A binder for the DUF2249 domain-containing protein from Campylobacterota faces a mixed surface. Leucine, isoleucine, proline and phenylalanine side chains form an oily patch on a largely helical site, with acidic, basic and neutral polar groups close by. The chemical problem is to cover the nonpolar atoms without cutting their polar neighbors off from both water and bonding partners.

Target sequence: MSEFTKIDLDARALEHPKPLEQAIRALRELNDENYLYMLHRKNPIPFIDLASEQGFQTLSREDETGNWHILIAKNPSVTLEELLRV

Starting minibinder, 90 residues: RRVRVTIEPRELDGRRFYRATARVEGRPPVRIDFAFSSGEITFFRIEDENGELSEVARRATASPGATVTEADLESMAYIAELIAAFALDR

At the start, the binder's fourth strand places E40 and I41 against target H16, and F43 against target P46. Its second helix lays S75, Y78, I79, L82, I83 and F86 across the target's stretch from P17 to R28, also reaching L50, Q54 and F56. All structures and binding changes here are computed by a model, with nothing measured. Each step is compared with the parent sequence, meaning the best design up to that point.

What does I46H, on the binder's fourth strand, do?

Prediction: The replacement is predicted to be harmless, but brings no gain. Isoleucine has no consistent partner here, and histidine only grazes target L50. Elsewhere, the binder's I41 backbone gains a hydrogen bond to target H16 and its L82 meets target R25, without shifting the outcome. The parent sequence keeps I46.

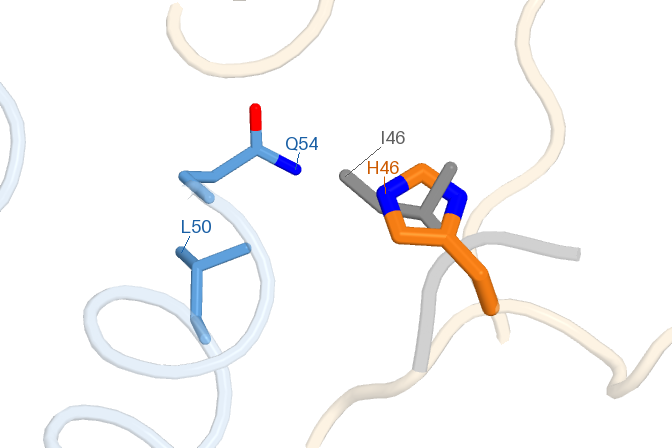
I46H near target L50 and Q54, with the old side chain gray, the new one orange and target residues blue. Only one of the repeated predictions is pictured each time, with dashes for its possible hydrogen bonds; the text follows the consensus of the predictions, so the two can differ.

How does the binder fare with F43I on that strand and F86Y on the second helix?

Prediction: Predicted affinity is lower, and neither replacement is kept. In the parent sequence, F43 rests on target P46, while F86 lies among target L27, R28, Q54 and F56. The variant cannot be placed reliably, so its contacts are unknown. Losing a ring against proline or adding a hydroxyl to a partly oily pocket could each be responsible.

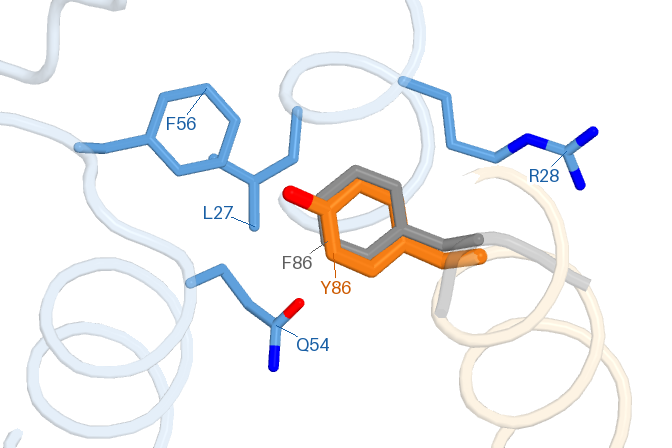
F86Y with target L27, R28, Q54 and F56.

What about F44N on the fourth strand, together with R90Q at the binder's tail?

Prediction: The pair is predicted to be harmful and is dropped. Beforehand, F44 only brushes target P46, as R90 does target Q54; afterward, the binding arrangement is uncertain. Such light contacts explain little, and the two effects cannot be separated.

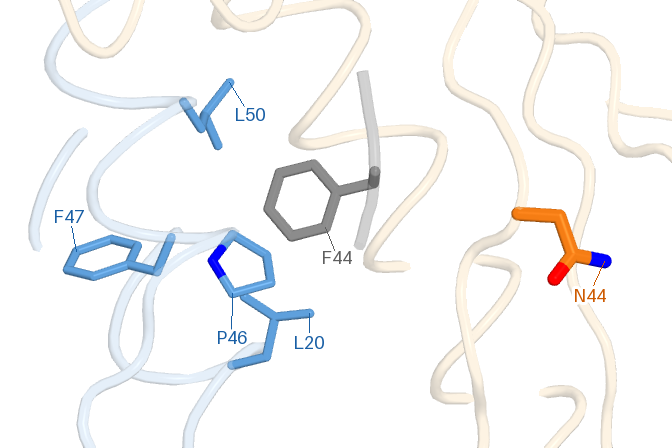
F44N, overlaid on the parent sequence's pose, with target L20, P46, F47 and L50.

What happens with F86D in the binder's second helix?

Prediction: This variant's predicted affinity is lower, so F86 stays. The ring that touches target L27, R28, Q54 and F56 gives way to a short acid, and no dependable complex emerges. Although R28 offers an opposite charge, aspartate probably covers too little of the nonpolar surface and is costly to pull out of water.

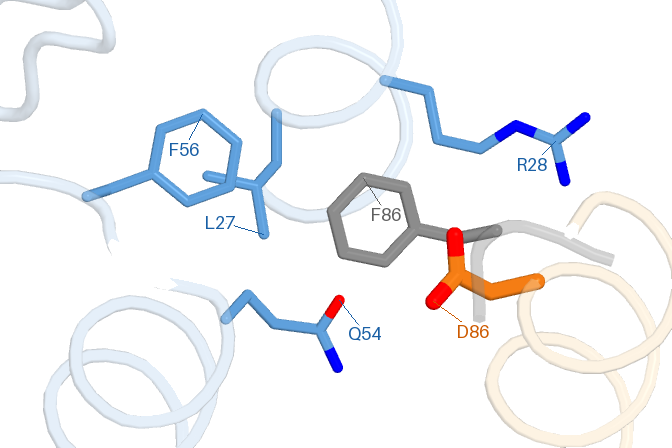
F86D beside target L27, R28, Q54 and F56.

What comes of combining R59W in the binder's first helix with I83F in its second?

Prediction: Together they are predicted to be harmful, and the parent sequence stands. R59 originally skims target I45, while I83 sits against target I24 and L50. Where the new rings would lie is unclear. Phenylalanine may crowd a spot that fits isoleucine, but the tryptophan could equally be at fault.

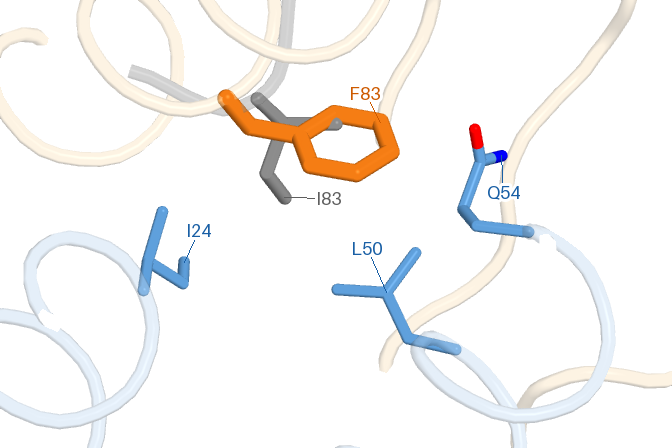
I83F with target I24, L50 and Q54.

How does F86L, in the second helix, affect the design?

Prediction: Predicted affinity is higher, and L86 enters the parent sequence. Leucine retains the ring's contacts with target L27, R28 and Q54, and in this model trades F56 for L50. A branched aliphatic side chain may settle between the target's helices more easily than a flat ring, while remaining hydrophobic.

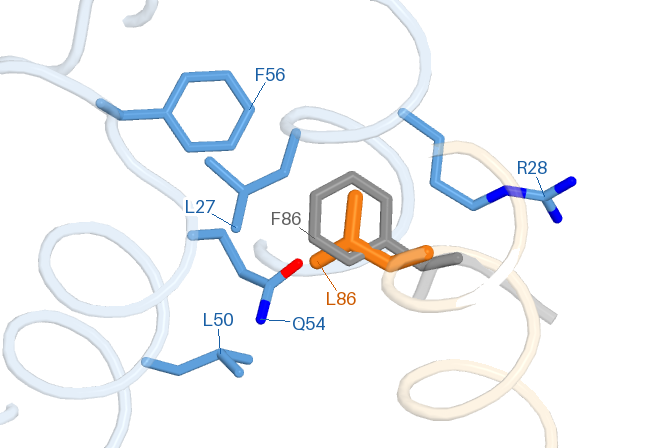
F86L among target L27, R28, L50, Q54 and F56.

What is the effect of E40Q on the binder's fourth strand?

Prediction: It is predicted to be harmful, so E40 remains. Glutamate leans on target H16 and forms a salt bridge with target K42. Glutamine has a similar shape but no charge, and the model is unsure how this variant docks. The likely cost is an ion pair given up with nothing in exchange.

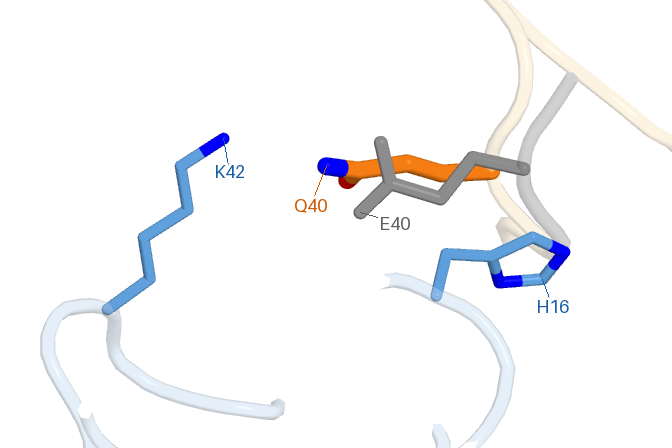
E40Q with target H16 and K42.

What if the second helix takes L86R?

Prediction: Predicted affinity is far lower, and leucine is retained. Its contacts with target L27, R28, L50 and Q54 have no trustworthy counterpart in the variant's model. Arginine would bring a positive charge next to both the target's leucines and its R28, plausibly adding repulsion to the cost of burial.

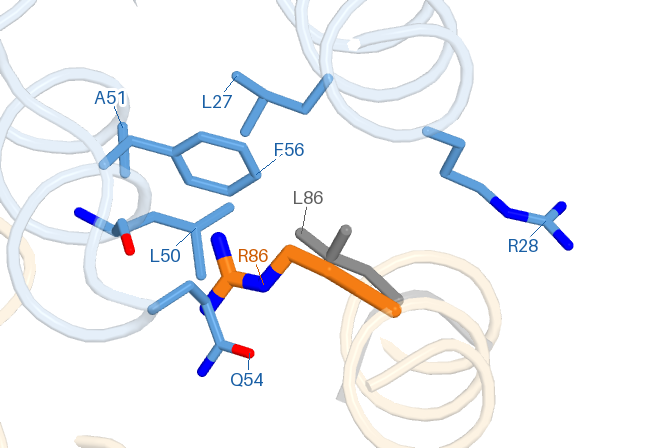
L86R, overlaid on the parent sequence's pose, with target L27, R28, L50, A51, Q54 and F56.

How does the design respond to R59P in the binder's first helix?

Prediction: This replacement is predicted to be very harmful and is discarded. R59 has no lasting target contact in the parent sequence, so a lost interaction does not explain the result, and the variant's placement is unresolved. Proline lacks the backbone hydrogen used in helical bonding and may disturb the binder's own fold.

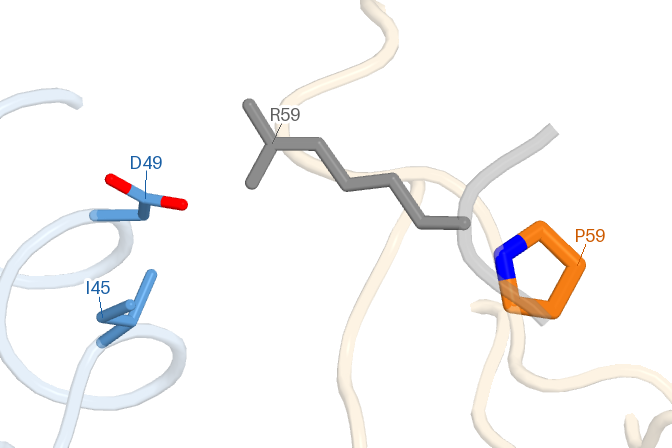
R59P, overlaid on the parent sequence's pose, with target I45 and D49.

What follows from L82V in the second helix?

Prediction: With valine, predicted affinity is lower, so L82 stays. Leucine lies against target E21 and R25, charged residues whose carbon stems also offer packing surface. The variant has no well-defined bound position. Valine may be too short to reach those stems, and its branching near the backbone is generally less suited to a helix.

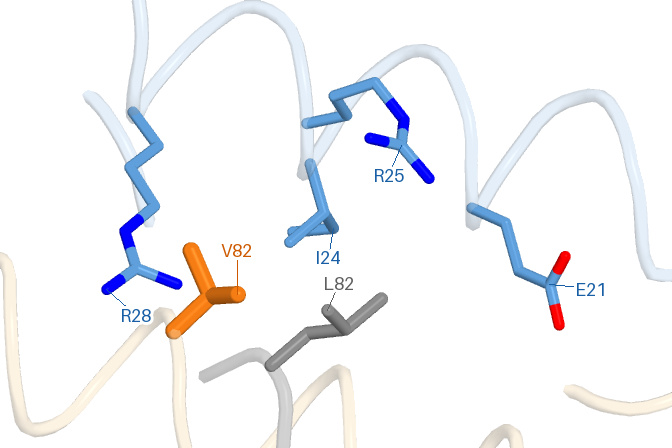
L82V with target E21, I24, R25 and R28.

What do E40Y on the fourth strand and A85L on the second helix do together?

Prediction: Predicted affinity is far higher, and both join the parent sequence. Tyrosine stays against target H16 but gives up the salt bridge to target K42. Leucine rests on target R28, which alanine hardly reaches. A ring against histidine and fuller cover of arginine's stem could both contribute; this step cannot divide the credit.

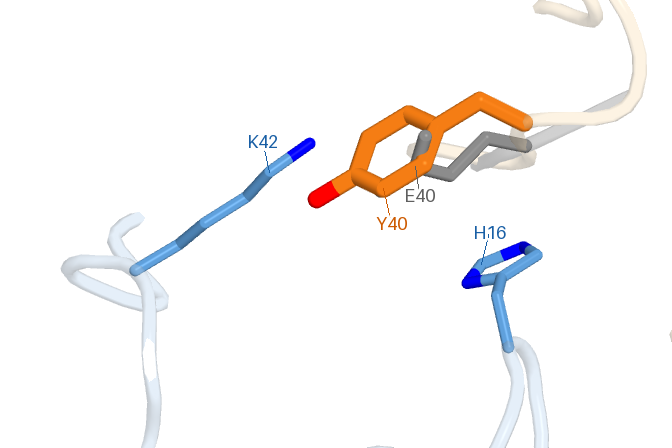
E40Y beside target H16 and K42.

How does Y78R, in the binder's second helix, compare?

Prediction: It is predicted to be helpful and is carried forward. Tyrosine lies against target E21; arginine preserves that contact and adds a salt bridge to the same glutamate. It also comes near the like charge of target R25, but the attraction apparently outweighs any repulsion.

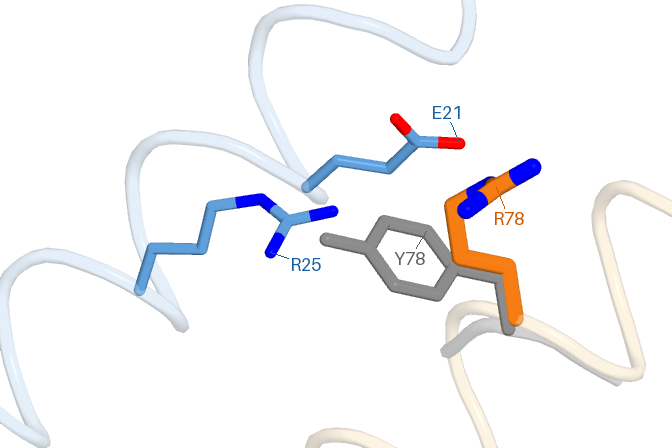
Y78R with target E21 and R25.

What does F44Y change on the fourth strand?

Prediction: The added hydroxyl is predicted to be very harmful, and F44 is kept. In this parent sequence, phenylalanine nestles against target L20, P46 and L50, whereas tyrosine holds no stable contact. The binder's neighboring F43 picks up target L20 and L50 without making good the loss. This oily patch probably cannot accommodate the extra polar group.

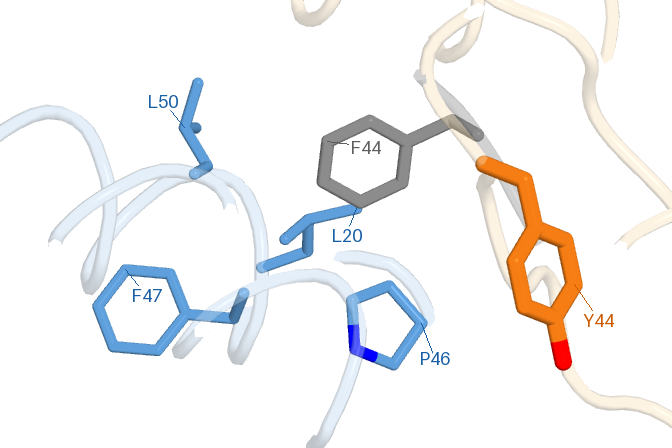
F44Y with target L20, P46, F47 and L50.

And L85Q, in the second helix?

Prediction: Here predicted affinity is far lower, so L85 remains. Both side chains lie against target R28, and glutamine even adds a hydrogen bond to it. That bond may gain little over bonding with water, while leucine's hydrophobic cover is lost. This suggests that L85 matters, though it does not establish its share of the earlier paired gain.

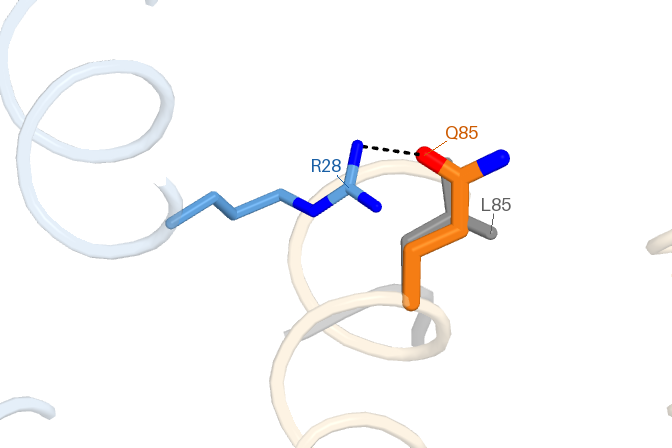
L85Q beside target R28.

What results from L86E in the same helix?

Prediction: Glutamate is predicted to be very harmful and is not adopted. In the current parent sequence, L86 touches target L27, R28, L50, Q54 and F56; with the acid, the model settles on no convincing arrangement. As with aspartate and arginine, the likely difficulty is a charge in a pocket lined partly with hydrocarbon.

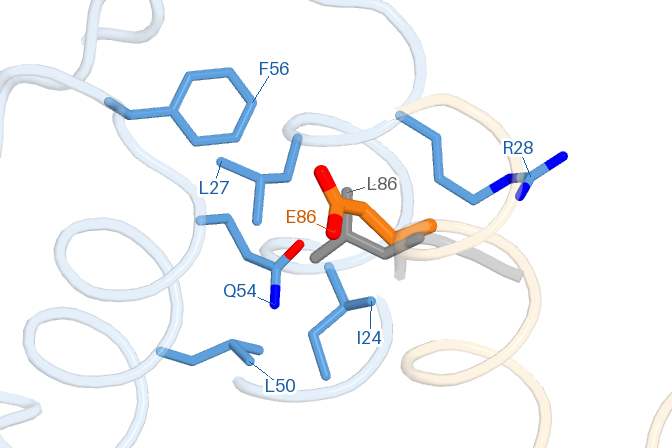
L86E with target I24, L27, R28, L50, Q54 and F56.

Where does Y40D, on the fourth strand, leave the binder?

Prediction: Its predicted affinity is lower, and Y40 stays. Aspartate forms a salt bridge with target K42, but tyrosine's contact with target H16 disappears, as does the hydrogen bond from the binder's I41 backbone to that histidine. The ion pair seems insufficient to repay the lost hold on H16.

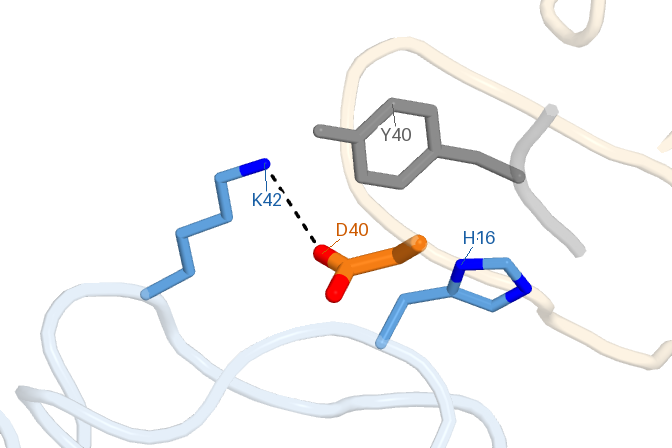
Y40D with target H16 and K42.

What does R78V do in the second helix?

Prediction: Predicted affinity is far lower, so the parent sequence keeps R78. Valine still touches target E21 and removes the like charge near target R25, but it cannot form the salt bridge. Losing that pairing, perhaps along with valine's weaker preference for helices, is a plausible cause.

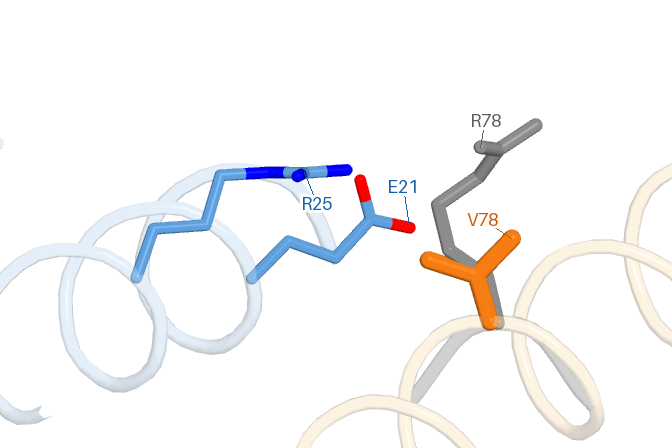
R78V beside target E21 and R25.

The best design of the series carries E40Y, Y78R, A85L and F86L. Its predicted affinity is far higher than the starting design's, and its interface is modelled with confidence.

Final sequence: RRVRVTIEPRELDGRRFYRATARVEGRPPVRIDFAFSSGYITFFRIEDENGELSEVARRATASPGATVTEADLESMARIAELIALLALDR

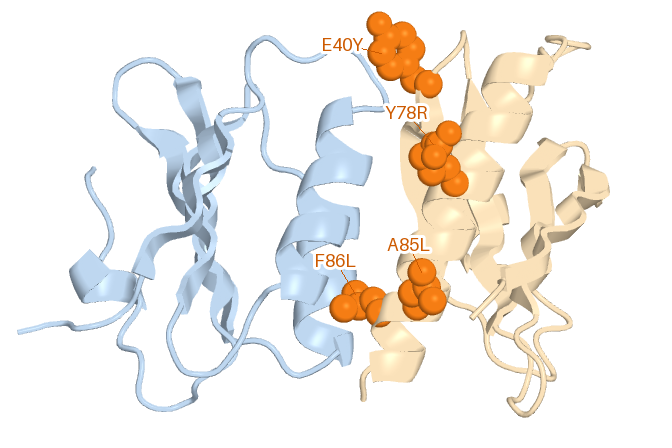
The whole final complex, with the target pale blue, the binder pale orange and side chains that differ from the start as orange spheres.

What does this target want from a binder?

The predictions favor a hydrophobic center supplied by both strand and helix. On the binder's strand, F43 and F44 cover target P46, with F44 also reaching L20 and L50. On its helix, I79, L82 and I83 cover the surface around target L20 and I24. Leucine is the preferred side chain among those tried at binder positions 82, 85 and 86, with L85 along target R28 and L86 in the pocket by target L27, L50 and F56.

Around that center, the models favor contact with target H16, through binder Y40 and the I41 backbone, and an arginine at binder position 78 paired with target E21. The final model also pairs binder R45 with target E53 and binder D89 with target R28, though no step tests these.

The predictions argue against either charge at binder position 86, polar groups at 44 or 85, valine at 78 or 82, glutamine or aspartate at 40, and proline at 59. A new salt bridge or hydrogen bond appears most useful when the packing around it stays intact and nonpolar cover is not sacrificed to make it.